Binder design against Helicobacter bizzozeronii MinC

The starting design is a 93-residue minibinder that rests two helices against the septum site-determining protein MinC. No binder here has been made or tested, so every structure and outcome is computed.

Target sequence: MSRIGKRVINIPNGVQIFERNIRSGEEIDSAFSLVFLGNINHGAKIYSDQNISIYGRCEGIIICMGVCMIIRNVHSSHIAFQGVVLDPTQLARINENTKLKLITKNDDMITIKDIL

Starting binder: QQQSSSSSAINAIIKALEKFIEQLIKLIEKLLKKLGFDDDDDDDDDYFDALLNDDDDDDDDDDAGTVSSILILLIVLLEVIMSERMSLLRHNQ

Here is the predicted structure of the unmutated complex.
Amino acid sequence: MSRIGKRVINIPNGVQIFERNIRSGEEIDSAFSLVFLGNINHGAKIYSDQNISIYGRCEGIIICMGVCMIIRNVHSSHIAFQGVVLDPTQLARINENTKLKLITKNDDMITIKDIL
Amino acid sequence: QQQSSSSSAINAIIKALEKFIEQLIKLIEKLLKKLGFDDDDDDDDDYFDALLNDDDDDDDDDDAGTVSSILILLIVLLEVIMSERMSLLRHNQ
């Protein structure tokens, strides 16, 4: 089951791993956690009921309803986490450097932490 | 020396999970670089496409396949640990 095409790997714990770039105009709507090893190109839209982790460049729209996100940099005006659109200050914080960031929400406050 | 407080023990576990999450992410990033997924200086925005174009018989010792399997397991483990940390945070409110 985990080898349905080399570009998308479905894991029994409900994680989908994309070993490819997401093209402009592509829309992904999933009930599972999503992991993107490649880039999310401009014009793409990614939604998940669970976690979203992006290890490549992100130029698309991201809507995550999970408990955390992993993002390096974001060149999109619309990143939503647990129903809250990240504001310009939070986007600037994510883009402060090129490290991966772990994004969580504790006590209704979004926390952005650098991961080296 | 030991505080028998359950809250103190749970906080220590949360901190340990946080450090473990950081170590897992570092390892994942290192493996991504080995597999050519993480482009750190080459600005070849098609590195996945280049990898896919000659991905068929490059593993003469199957190390690439083993590294890819380890990467997938680490990603799944990371997802589990992130969920566990958040569960503990909610209960330790």

Binder helix 1 lays I25, I28 and L32 on a hydrophobic surface and forms salt bridges to the target's K113 and R72. Helix 2 covers nonpolar strand residues, including the target's I9, I11, I17 and V35. Each variant is compared with the current lead, initially this design, and every swap is in the binder.

Say we engineer I25->L into helix 1. Is the prediction a gain, a loss, or no real change in binding?

Result: No real change. Leucine keeps isoleucine's contacts with the target's I70 and I115 and trades L100 for Y55. The patch seems to accept either similarly sized aliphatic side chain. The lead stays.

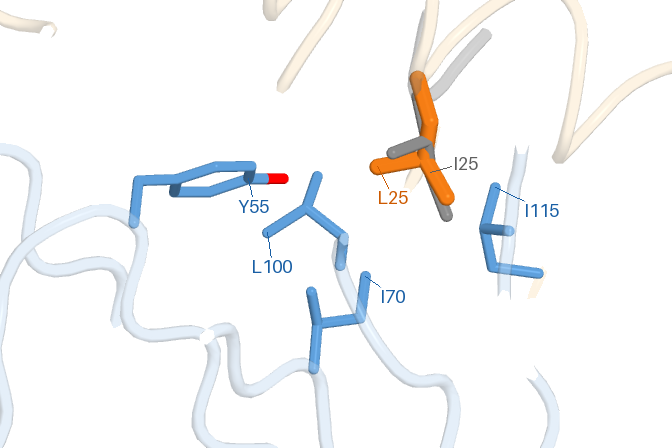
I25->L beside the target's Y55, I70, L100 and I115, with the old side chain gray, the new one orange and target residues blue. Here and below, any dashes link polar atoms that lie close in one sampled model; the discussion ignores those that don't recur across predictions.

Is the binder predicted to bind better with E29->Q and L78->Y?

Result: No, far worse. E29 pairs with the target's R72, while L78 in helix 2 grazes Y55 and I70. The variant cannot be placed reliably. Lost charge or added bulk could be responsible.

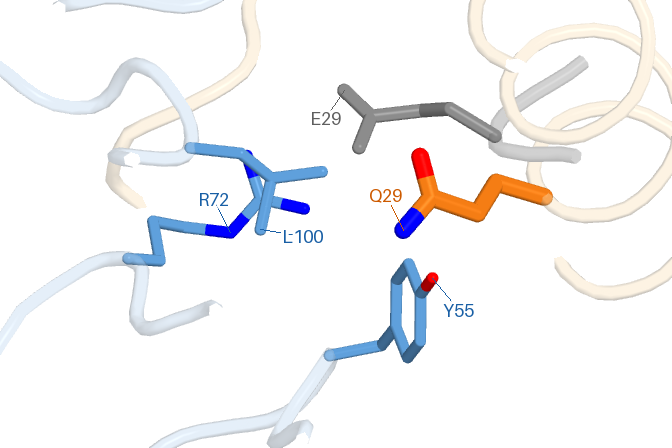
E29->Q, overlaid on the earlier pose, with the target's Y55, R72 and L100.

Is the D38->F variant predicted to bind more strongly?

Result: No, it appears comparable. This loop aspartate gives up a salt bridge to the target's R72, and phenylalanine only brushes L37. That bridge looks dispensable, perhaps because the binder's E29 also pairs with R72.

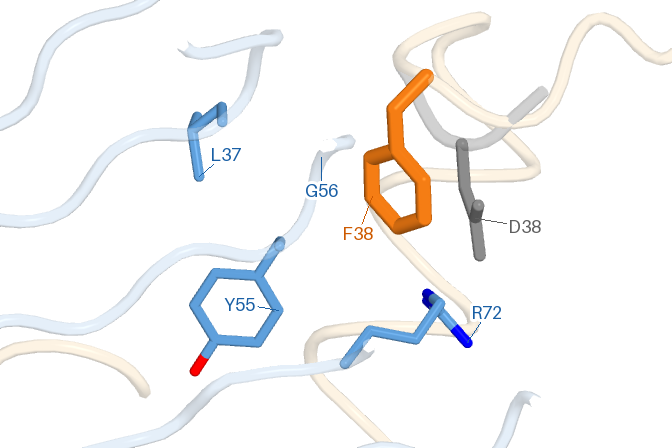
D38->F with the target's L37, Y55 and R72.

Would the E29->D variant be expected to bind better or worse than the current lead?

Result: Far better, and it becomes the lead. Aspartate keeps both the bridge to the target's R72 and the contact with L100. As the pose shifts, binder E22 settles against K113 and binder K26 hydrogen-bonds to the backbone of L116. The shorter acid may let helix 1 seat more snugly.

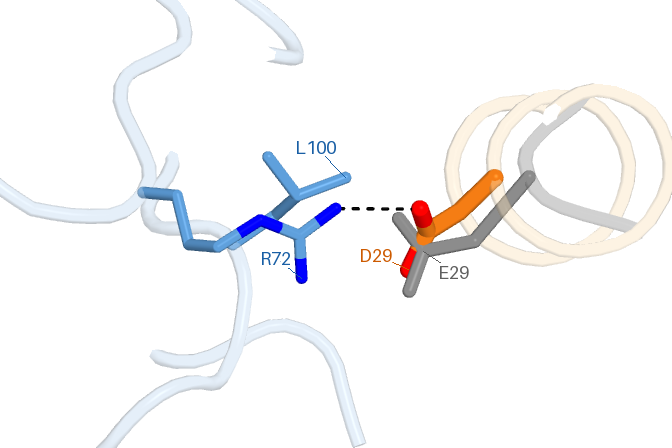
E29->D with the target's R72 and L100.

What do E22->L and M86->L do to predicted binding?

Result: They weaken it greatly. L22 loses the bridge to the target's K113 and only skims its surroundings, while L86 adds C68 to its V67 contact. Despite new packing elsewhere, binder E79 loses its hydrogen bonds to S33 and N51. The missing polar contacts are plausible causes, though neither swap is isolated.

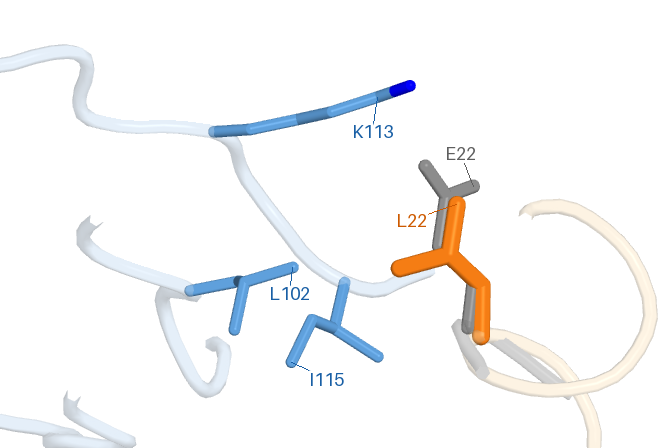
E22->L with the target's L102, K113 and I115.

Say we introduce I21->L and D29->S. Gain, loss, or no real change in modelled binding?

Result: A large loss, with no dependable pose. I21 only grazes the target's L102, whereas D29 bridges to R72. Removing that charge is the likelier cause, but the swaps come together.

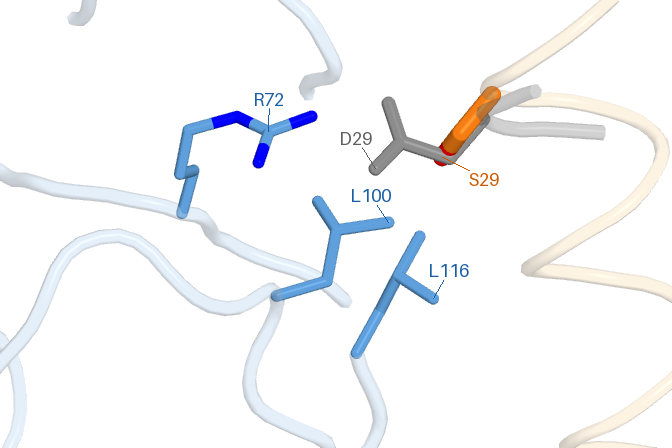
D29->S with the target's R72, L100 and L116.

Is the binder expected to bind better with I25->F?

Result: No, far worse. I25 fits among the target's I70, L100 and I115, but with phenylalanine no convincing pose emerges. Since leucine is tolerated, the ring is probably too bulky.

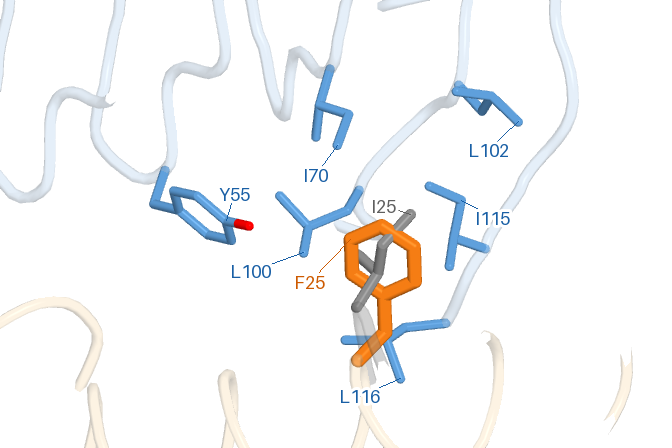
I25->F with the target's Y55, I70, L100 and I115.

Is the variant with I28->T and M86->I predicted to bind more strongly?

Result: No, it appears to bind much more weakly, and its placement is uncertain. In the lead, I28 rests on the target's Y55 and M86 on V67. Polar threonine may cover the tyrosine poorly, or branched isoleucine may crowd V67.

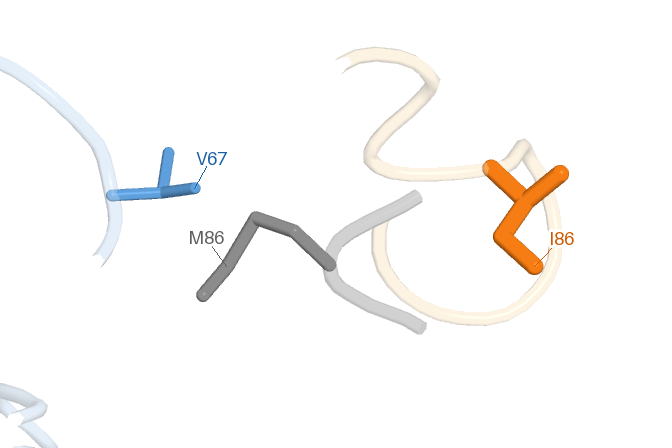
M86->I, overlaid on the earlier pose, with the target's V67.

Would D44->E with R85->K be predicted to bind better or worse than the current lead?

Result: Neither; about the same. Loop position 44 has no lasting target contact either way, and lysine drops R85's faint touch on the target's T104 and N106. Both swaps preserve charge, and neither is kept.

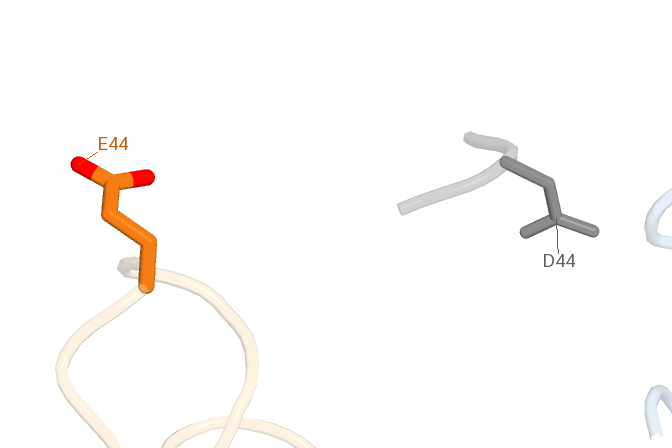
D44->E, with the old binder overlaid on the new pose and no target residue close enough to draw.

What does D44->L do to modelled binding?

Result: Nothing notable. Neither residue engages the target, which probably explains why even removing the charge matters little.

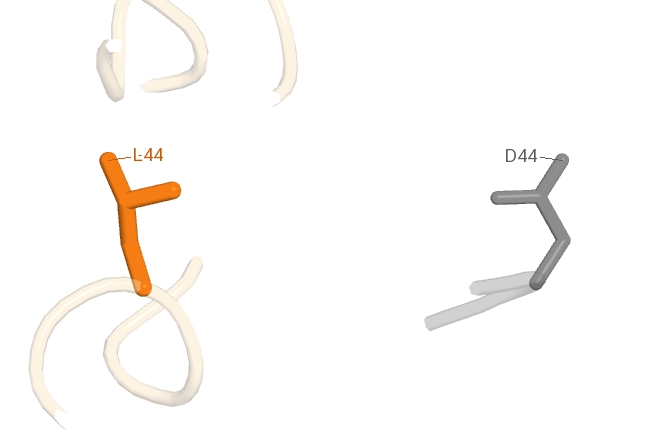
D44->L, with the old binder overlaid on the new pose and no target residue in range.

Say we put F37->M into the loop. Is a gain, a loss, or no real change predicted?

Result: No real change. Methionine keeps phenylalanine's packing on the target's L37 but loses E19. A flexible hydrophobic chain seems sufficient, and the lead stays.

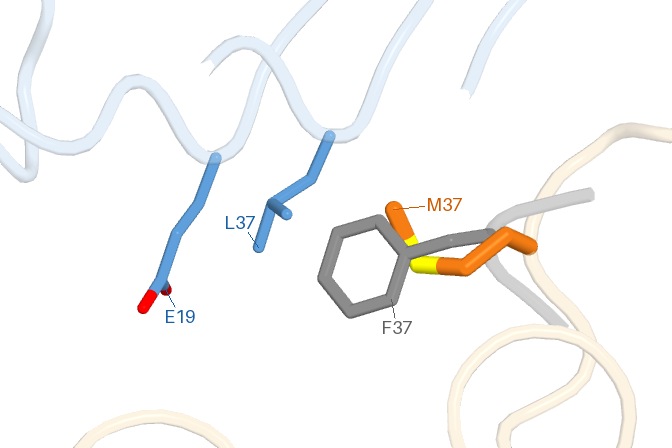
F37->M with the target's E19 and L37.

Is the binder predicted to bind better with L78->E and R85->A?

Result: No, far worse. Position 78 goes from grazing the target's Y55 and I70 to grazing only I70, and A85 loses the light contact with T104 and N106. Binder M82 gains L102 while I25 loses L100. A charge beside nonpolar I70 may be costly, but the alanine could also contribute.

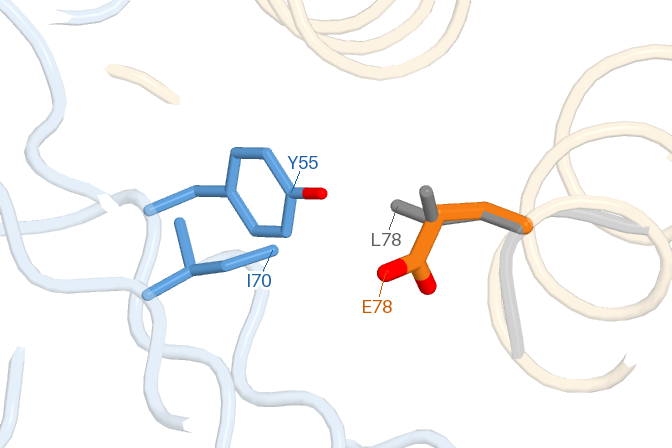
L78->E with the target's Y55 and I70.

Is the M86->G variant predicted to bind more strongly?

Result: Yes, it appears to, and it becomes the lead. Methionine packs on the target's V67, which glycine hardly reaches. Less contact does not itself explain a gain, though removing bulk may let helix 2 settle differently.

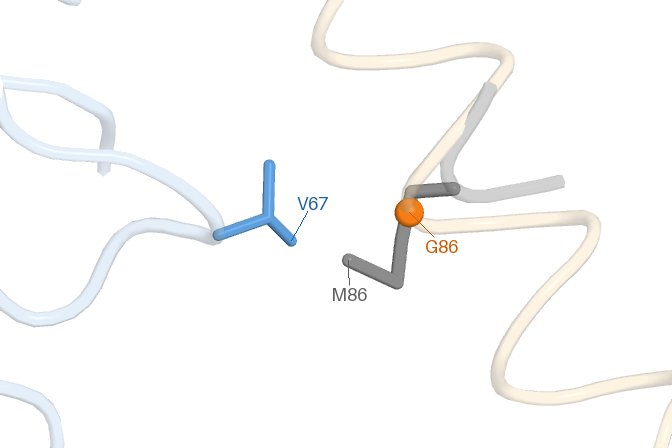
M86->G with the target's V67.

Would the E22->D variant be expected to bind better or worse than the current lead?

Result: Worse. Aspartate still touches the target's I115 but loses both the packing and the salt bridge with K113. The charge is unchanged, so glutamate's extra reach appears to matter.

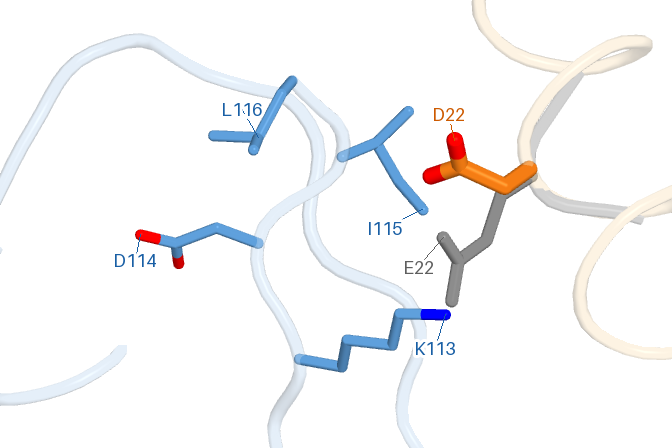
E22->D with the target's K113 and I115.

What does E18->R in helix 1 do to predicted binding?

Result: It weakens it greatly. E18 only brushes the target's K113 in this lead, but arginine puts a like charge beside it. Repulsion probably drives the shift in pose, in which binder E79 loses its hydrogen bonds to S33 and N51.

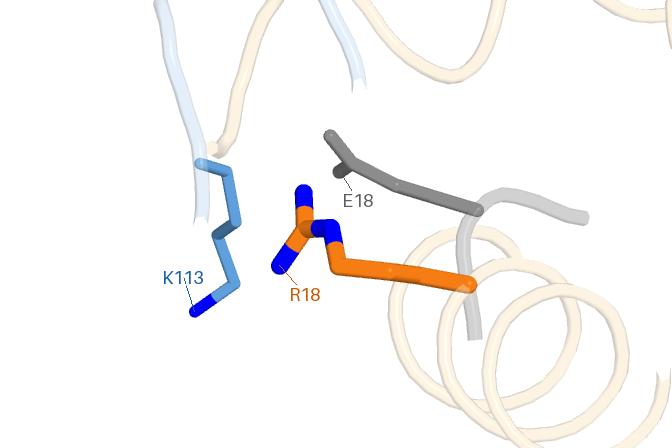
E18->R with the target's K113.

Say we engineer L78->N and S83->N into helix 2. Gain, loss, or no real change in computed binding?

Result: A gain, and both swaps enter the lead. N78 grazes the target's Y55 and I70 just as leucine does. N83 hydrogen-bonds to N51, where serine makes no lasting contact, and binder E18 regains its bridge to K113. These polar contacts may explain the gain, though neither swap is tried alone.

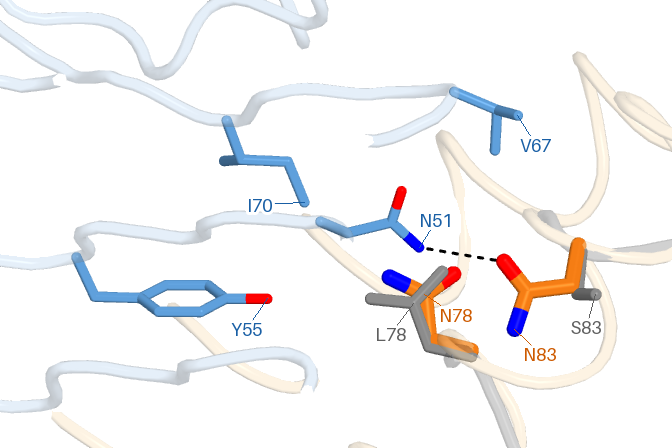
L78->N and S83->N with the target's N51, Y55, V67 and I70.

Is the binder expected to bind better with N53->K?

Result: No, about the same. This loop position makes no sustained target contact with either side chain, so the lead stays.

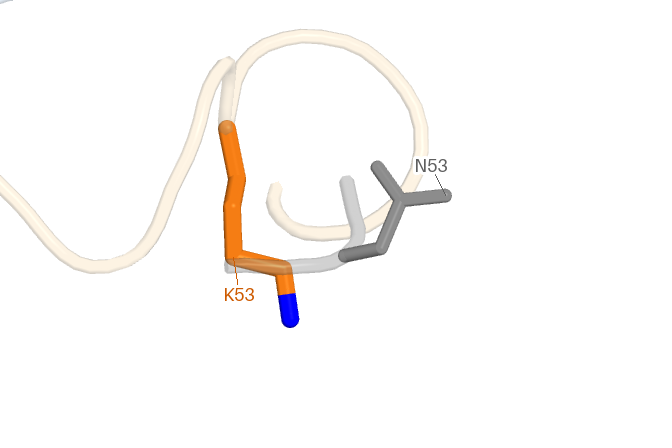
N53->K, with the old binder overlaid on the new pose and no target residue near enough to draw.

The best design carries E29->D, L78->N, S83->N and M86->G. It is predicted to bind far better than the start, with a confidently modelled interface.

Final binder: QQQSSSSSAINAIIKALEKFIEQLIKLIDKLLKKLGFDDDDDDDDDYFDALLNDDDDDDDDDDAGTVSSILILLIVLNEVIMNERGSLLRHNQ

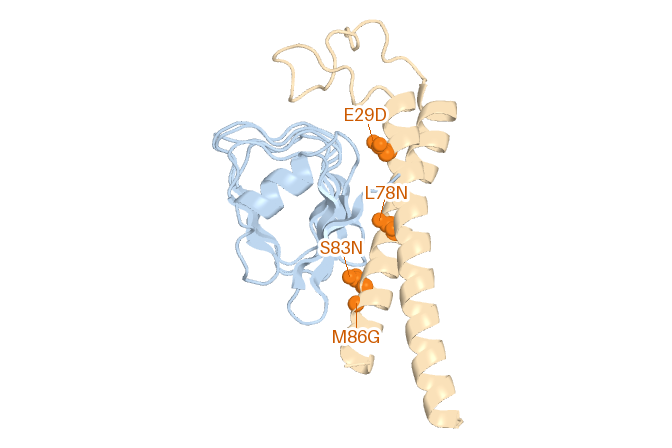
The final complex, with the target pale blue, the binder pale orange and the changed side chains as orange spheres.

The predictions favor a hydrophobic center flanked by acids of the right length. On binder helix 1, position 25 suits isoleucine or leucine against the target's I70 and I115, while I21, I28 and L32 cover L102, Y55 and L37. The target's R72 favors aspartate at 29, and its K113 favors glutamate at 22 and 18.

On helix 2, binder I72, I75, V76 and M82 pack on the target's strands, although they are never varied. Binder E79 and N83 supply hydrogen bonds around the target's N51, and glycine outperforms methionine at 86. Loop positions 37, 38, 44 and 53 tolerate the swaps tried.

The predictions argue against an aromatic ring at 25, a positive charge at 18 and a shortened acid at 22. Less certainly, since the evidence comes from paired swaps, they disfavor neutral residues at 22 or 29, threonine at 28, tyrosine or glutamate at 78, and leucine or isoleucine at 86.